# Fitting a helical minibinder to BTN85_1708

How can a small protein grip a surface where charged, polar and greasy side chains lie side by side? That is the problem posed by this largely helical site on the archaeal DNA-binding protein BTN85_1708, where any group that gives up water needs something in return.

Target sequence, possibly a single domain: MSEDELDDIRKEKLEELKKKQQDQEELQKQKEKQEAQKKKMLKQVLTPKARERLSNLRVARPQFVESIEKQLILIAQKGQVNGKIDDDQLKTILKKAQGSGNEFNIKRR

Starting minibinder, 76 residues: SKIERYRRALEIVEEEIRDQKRILKRVADRAEKVKNIDGELYDALLKLIYEITDIISGLQDVRRELERKIREELGE

The two are predicted to dock like this:
């Protein structure tokens, strides 16, 4: 194998690693943008106390909390919100979402 | 002094919050292990998860009140 062939192989390897790094950076940037948008929408729907409750519950039930957050974001996107969901309203929503099983309902004040 | 008493109480509350979060993680881990094995135990562990979450919420209220009292004593 000539030195020119070894140089070509090394150059191709470096470009491959560089592209993988760029791809990883792009994925991370997209994740950060999505999380920032999610946080912004949740602040429009939930009081600080209600957001804190979800954060505490996420420790134990991350997939359940994610489902609740998606539904809350959908409500914020589709309808006019007449104020934020406070902690007591959130506790009621969480109870109904677990107790009734399959159906999630949010009632406005 | 009042400030020293409030700061010492704040440290106690913060330690209790950390302890309750550790307990919450252990209960959550146990719930996952029994989820498809023992439905009655699973439901009991879920109830306990919500009770611990309420305890943490109450402790966080106490922490905020202590922080408010400290700011008040400092003239803030």
């Amino acid at each position: 194998m000539s030195e020119d062939e070894l140089d070509d192989i090394r150059k191709e390897k470096l470009e491959e690693l560089k592209k993988k790094q760029q791809d990883q950076e792009e994925l991370q940037k997209q994740k950060e943008k999505q999380e920032a948008q999610k946080k912004k929408m949740l602040k429009q729907v939930l009081t600080p106390k209600a957001r804190e409750r979800l954060s505490n519950l996420r420790v134990a039930r991350p997939q359940f909390v994610e489902s609740i957050e998606k539904q809350l974001i959908l409500i914020a996107q589709k309808g006019q919100v007449n104020g934020k969901i406070d902690d007591d309203q959130l506790k009621t929503i969480l109870k109904k979402a677990q107790g009734s099983g399959n159906e999630f309902n949010i009632k406005r004040r | 002094s009042k400030i020293e008493r409030y700061r010492r109480a704040l440290e106690i509350v913060e330690e209790e919050i950390r302890d309750q979060k550790r307990i919450l993680k252990r209960v959550a881990d146990r719930a996952e292990k029994v989820k498809n094995i023992d439905g009655e135990l699973y439901d009991a562990l879920l109830k306990l998860i919500y009770e611990i979450t309420d305890i943490i919420s109450g402790l966080q209220d106490v922490r905020r009140e202590l922080e408010r009292k400290i700011r008040e004593e400092l003239g803030e």

All structures and outcomes here are computed, not measured. Each round mutates the current lead, meaning the best design so far, and is judged against it.

## Round 1: R63Y

Q: Arg63, on the binder's second helix, only grazes target Glu52. Is R63Y predicted to be an affinity-maturing change?

A: Yes, by a wide margin, and R63Y is carried forward. Tyr63 makes no lasting contact with the target, so the contacts do not explain the gain.

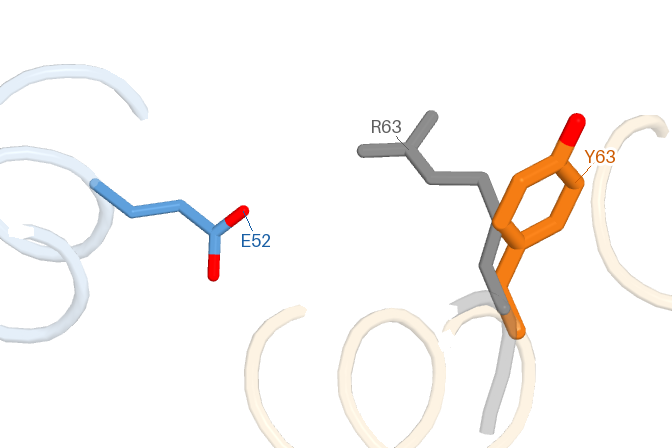
R63Y, with the old side chain in gray, the new one in orange and target Glu52 in blue. Only one of the repeated predictions is pictured each time, with dashes for its possible hydrogen bonds; the text counts only contacts that most of the models share.

## Round 2: Q60D

Q: Gln60, on the binder's second helix, rests against target Glu52 and hydrogen-bonds to target Asn56. How does Q60D fare against the current lead?

A: It is predicted to fare worse, so Gln60 stays. Asp60 keeps those contacts but brings a negative charge close to target Glu52, which probably repels it.

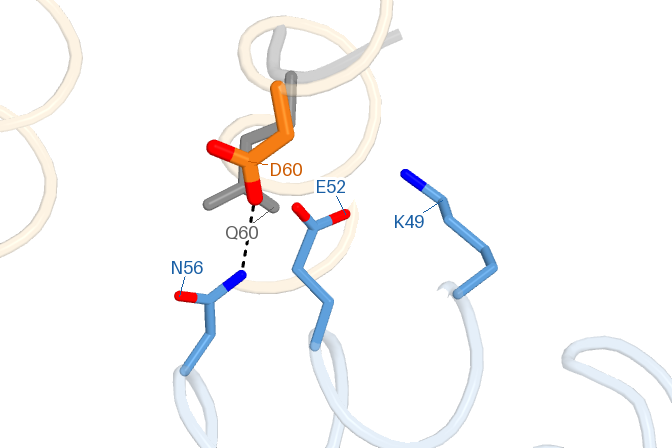
Q60D with target Lys49, Glu52 and Asn56.

## Round 3: D43Y

Q: Asp43, early in the binder's second helix, has no regular target partner. Does D43Y bind more tightly than the current lead in the prediction?

A: No, it is predicted to bind less tightly and is dropped. Tyr43 just brushes target Gly101, which does little to explain the loss.

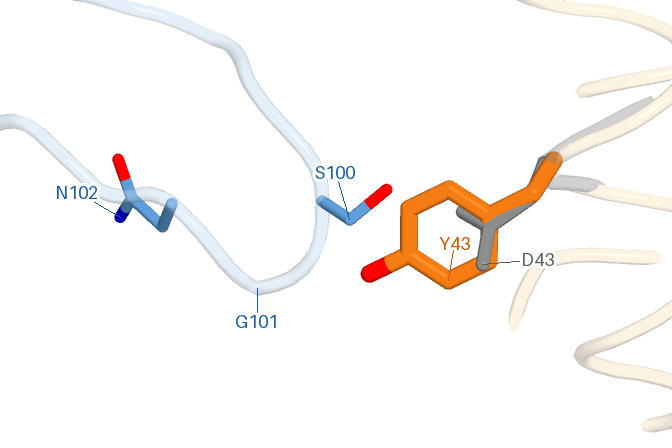
D43Y with target Ser100, Gly101 and Asn102.

## Round 4: L46Q

Q: Leu46, on the binder's second helix, lies against target Arg61 and Gln98. Which way does predicted affinity move with L46Q?

A: Downward, so Leu46 stays. Gln46 makes only glancing contact with the same residues. Arginine and glutamine have hydrocarbon stems beneath their polar tips, and leucine probably covers these better.

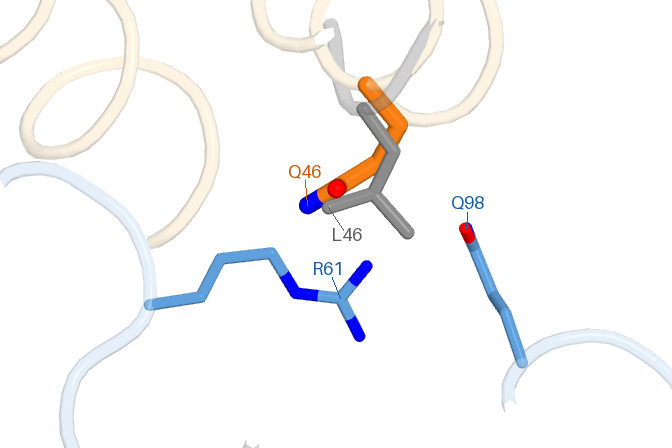
L46Q with target Arg61 and Gln98.

## Round 5: K21Q/D61Q

Q: Binder Lys21, on the first helix, skims target Asn56 and Val59, while binder Asp61, on the second, forms a salt bridge with target Lys49. Would K21Q/D61Q be expected to mature affinity?

A: No, it sharply erodes predicted affinity and is dropped. No reliable binding arrangement emerges. Neutralizing the partner of target Lys49 is a plausible cause, but the two mutations cannot be separated.

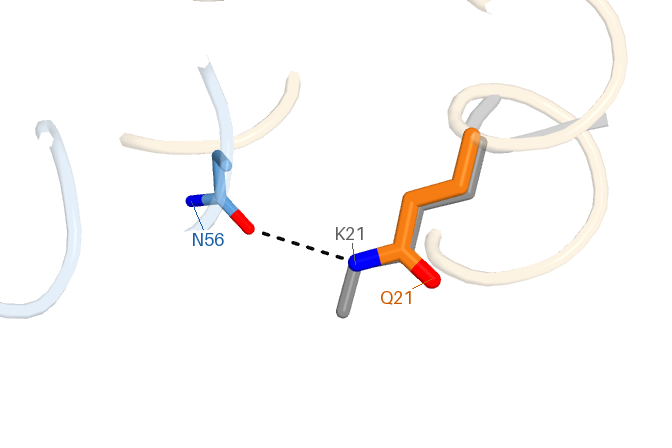
K21Q with target Asn56.

## Round 6: A28L

Q: Ala28, on the binder's first helix, sits against target Ala60. How does A28L compare with the current lead?

A: It is predicted to fare far worse and is set aside. The binder's placement becomes uncertain, possibly because leucine cannot fit where a methyl group already reaches the target.

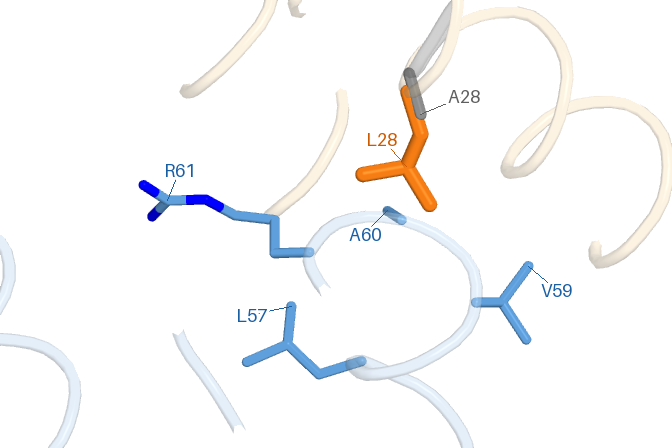
A28L laid onto the earlier design's pose, with target Leu57, Val59, Ala60 and Arg61.

## Round 7: L24Y

Q: Leu24, on the binder's first helix, nestles against target Val59 and Ala60. Is L24Y predicted to bind more tightly than the current lead?

A: No, modelled binding is far weaker, and Leu24 stays. The complex is too uncertain to supply contacts, but tyrosine's long, rigid side chain may overfill this small nonpolar patch.

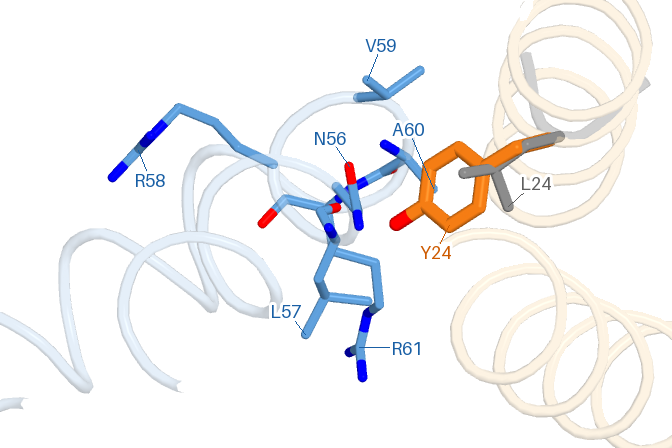
L24Y overlaid on the earlier design's pose, with target residues Asn56 through Arg61.

## Round 8: L24E

Q: L24E puts an acid in place of the same binder leucine, which covers target Val59 and Ala60. In which direction does computed affinity move?

A: Steeply downward, and the mutation is dropped. The binder finds no dependable position. Glutamate would probably have to shed water against residues that offer no countercharge.

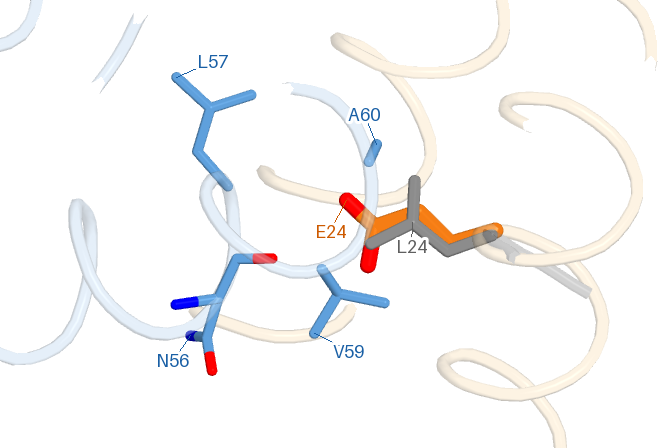
L24E laid onto the earlier design's pose, with target Asn56, Leu57, Val59 and Ala60.

## Round 9: D19Y/T53V

Q: Binder Asp19, on the first helix, has no stable target contact, while binder Thr53, on the second, lightly touches target Arg53, Asn56 and Leu57. Is D19Y/T53V expected to mature affinity?

A: Yes, predicted affinity improves, and both mutations join the current lead. Tyr19 also lacks a partner, but Val53 settles against target Asn56 and Leu57. Exchanging threonine's hydroxyl for a methyl may improve packing at nearly the same size, although neither mutation is tested alone.

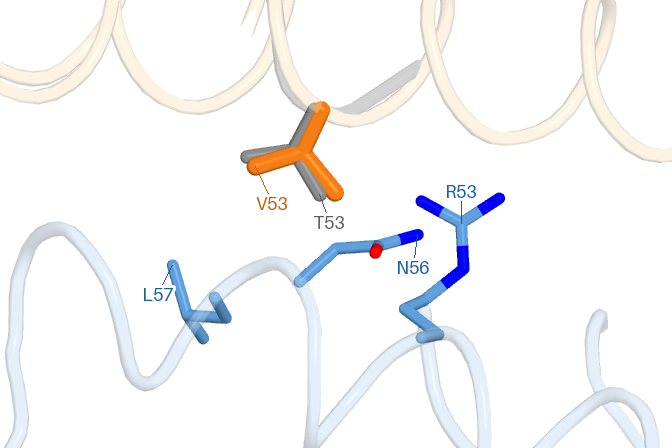
T53V with target Arg53, Asn56 and Leu57.

## Round 10: L41A

Q: Leu41, on the binder's second helix, makes no persistent contact with the target. How does L41A fare beside the current lead?

A: About equally in the prediction, so Leu41 stays. Ala41 does not engage the target either, which may be why the trimming matters little.

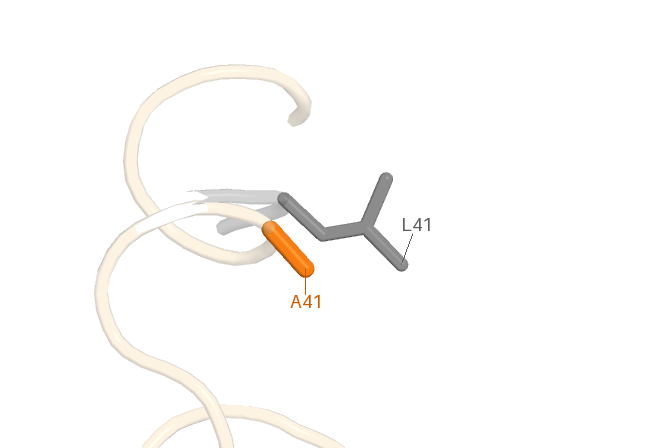
L41A, with no target residue near enough to draw.

## Round 11: L24Q

Q: L24Q gives the binder a neutral amide where Leu24 meets target Val59 and Ala60. Is modelled binding tighter than for the current lead?

A: No, it is predicted to be weaker, and Leu24 remains. Gln24 still lies against both residues and adds a hydrogen bond to the backbone of target Asn56. That bond apparently cannot repay the loss of nonpolar surface. Together with tyrosine and glutamate, this suggests a preference for a medium-sized hydrophobic side chain.

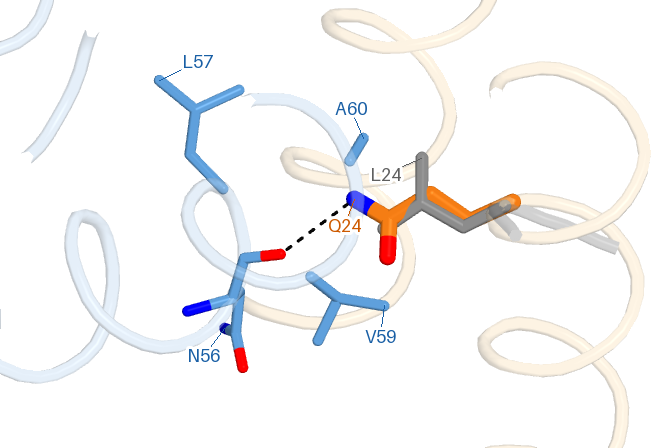
L24Q with target Asn56, Leu57, Val59 and Ala60.

## Round 12: L46Y/D54W

Q: On the binder's second helix, Leu46 leans on target Arg61 and Gln98, and Asp54 forms salt bridges with target Arg53 and Lys91. Where does L46Y/D54W take predicted affinity?

A: Far downward, and neither mutation is kept. No trustworthy complex results. The pair adds bulky rings and removes an acid that serves positive target residues, and either effect could be responsible.

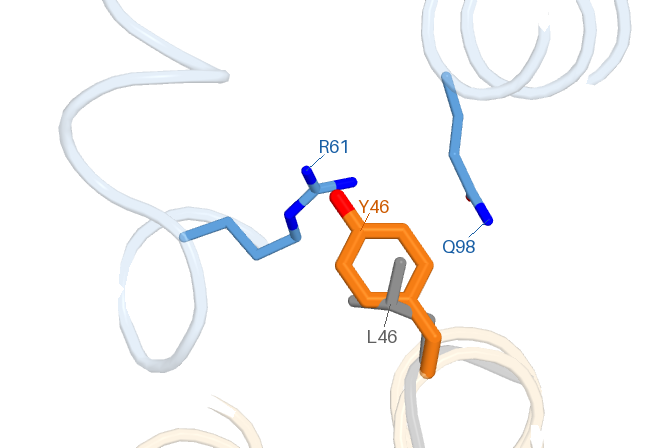
L46Y overlaid on the earlier design's pose, with target Arg61 and Gln98.

## Round 13: L46E/V53F

Q: Binder Leu46 contacts target Arg61 and Gln98, while binder Val53 fits against target Asn56 and Leu57. Does L46E/V53F mature affinity in the prediction?

A: No, predicted affinity erodes severely, and the pair is dropped. The binding geometry is unresolved. Glutamate might pair with an arginine, but it sacrifices leucine's greasy surface, and phenylalanine may crowd its neighbors. Their separate effects are unknown.

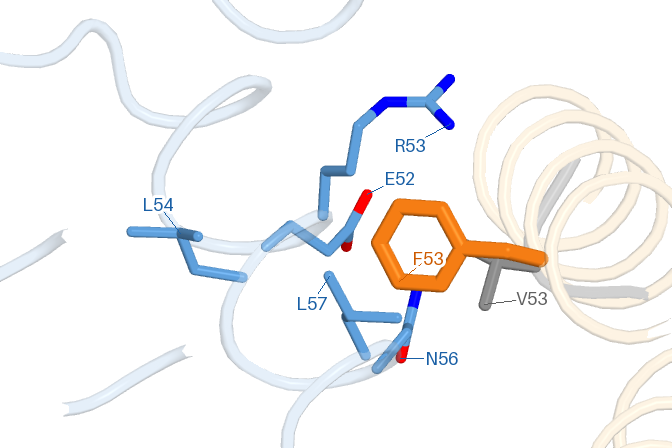
V53F laid onto the earlier design's pose, with target Glu52, Arg53, Leu54, Asn56 and Leu57.

## Round 14: S57Y

Q: Ser57, on the binder's second helix, hydrogen-bonds with target Lys49, partly through backbone atoms. How does S57Y fare relative to the current lead?

A: It is predicted to fare much worse, so Ser57 stays. Tyr57 presses against target Lys49, Arg53 and Asp87, but serine's hydrogen bonds vanish, as does the salt bridge from binder Asp54 to target Lys91. The ring seems to disrupt a polar network worth more than the added packing.

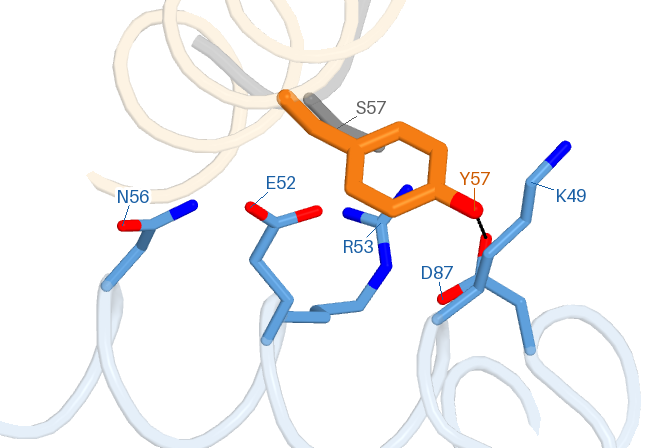
S57Y with target Lys49, Glu52, Arg53, Asn56 and Asp87.

## Round 15: V53H

Q: V53H replaces the binder valine that sits against target Asn56 and Leu57. Is the variant expected to bind more tightly than the current lead?

A: No, predicted binding is much weaker, and Val53 stays. The variant cannot be placed with confidence. Histidine is larger and more polar than valine, and a snug space suited to a compact nonpolar group would fit the threonine and phenylalanine results too.

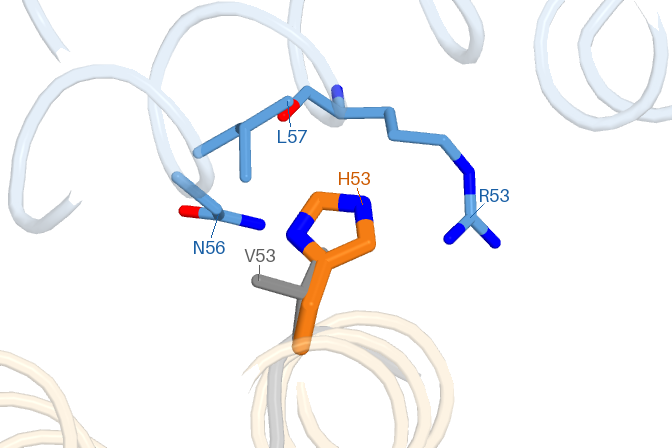
V53H overlaid on the earlier design's pose, with target Arg53, Asn56 and Leu57.

## Round 16: Y42F

Q: Tyr42, on the binder's second helix, just reaches target Arg61. Which way does computed affinity move with Y42F?

A: It stays roughly put, and Tyr42 is retained. Phe42 has no consistent target contact, suggesting that the hydroxyl and the faint touch contribute little in this design.

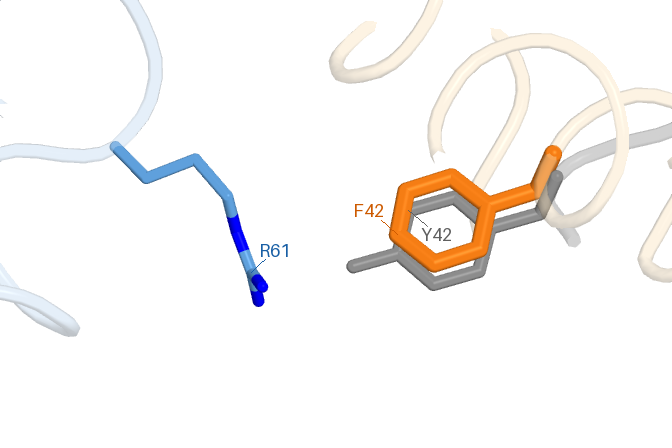
Y42F with target Arg61.

## Round 17: Y42Q/D61Y

Q: Binder Tyr42 grazes target Arg61, and binder Asp61 pairs with the charge of target Lys49. Would Y42Q/D61Y be predicted to mature affinity?

A: No, modelled affinity falls greatly, and both mutations are dropped. Neither new residue holds a target contact. Target Lys49 loses its salt bridge and its hydrogen bonds with binder Ser57, and no longer lies near the like charge of binder Arg64. As in round 5, losing Asp61 is the likely cause, though it is never mutated alone.

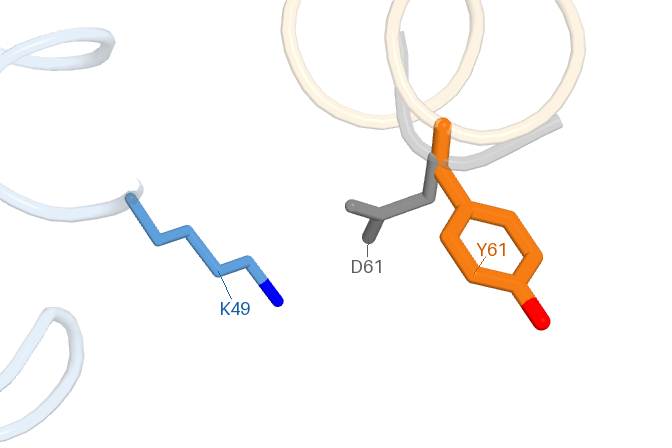
D61Y with target Lys49.

## Round 18: A28G

Q: A28G removes the methyl group that binder Ala28 presents to target Ala60. How does the variant fare against the current lead?

A: It is predicted to fare better and is carried forward. Gly28 scarcely touches target Ala60, but binder Ile49 now meets target Arg61 and binder Val53 meets target Arg53, while binder Tyr50 loses its packing against target Gln98. Glycine usually destabilizes helices, yet here it may let the proteins settle closer, consistent with leucine's poor showing.

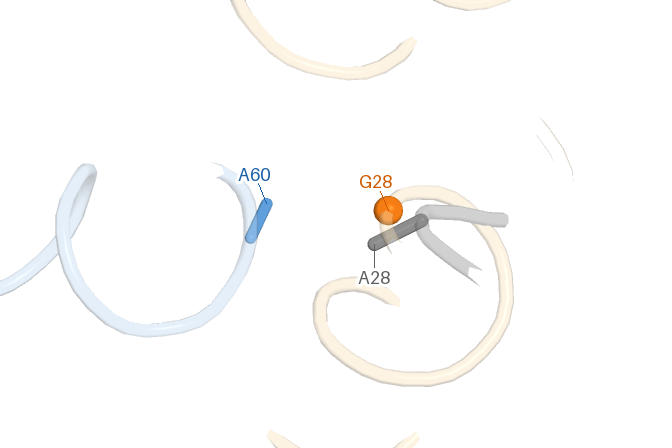
A28G with target Ala60.

## What this target wants from a binder

The best design overall carries D19Y/A28G/T53V/R63Y. It is predicted to be far better than the start, and its interface is modelled with confidence.

Final sequence: SKIERYRRALEIVEEEIRYQKRILKRVGDRAEKVKNIDGELYDALLKLIYEIVDIISGLQDVYRELERKIREELGE

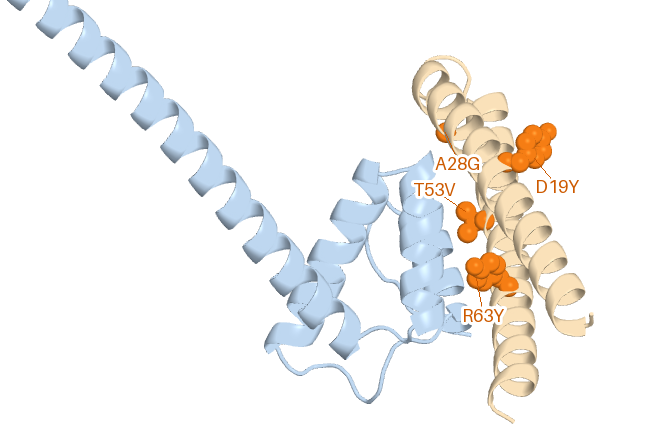
The final complex, with the target pale blue, the binder pale orange and side chains that differ from the start as orange spheres.

The predictions favor nonpolar side chains of modest size along one part of the interface. Binder Leu24 covers target Val59 and Ala60, binder Leu46 and Ile49 meet target Arg61, and binder Val53 fits against target Arg53, Asn56 and Leu57. Binder Tyr50 rests on target Leu57 and Leu94 while hydrogen-bonding to target Arg61 and Gln98. At binder position 28, the smallest residue does best.

Along the polar part, they favor matched charges and hydrogen bonds: binder Asp54 for target Arg53 and Lys91, and binder Ser57 and Asp61 for target Lys49. Target Glu52 takes a salt bridge from binder Arg64 and does better beside neutral Gln60 than beside an acid. Binder Ile49, Tyr50 and Arg64 are never varied, and Asp54 and Asp61 change only in double mutants, so their importance is inferred. Tyrosine is strongly favored over arginine at binder position 63, for reasons the contacts do not reveal.

The predictions disfavor bulk at binder positions 28, 53 and 57, polar replacements for Leu24 or Leu46, and variants that give up the acids facing the target's positive charges.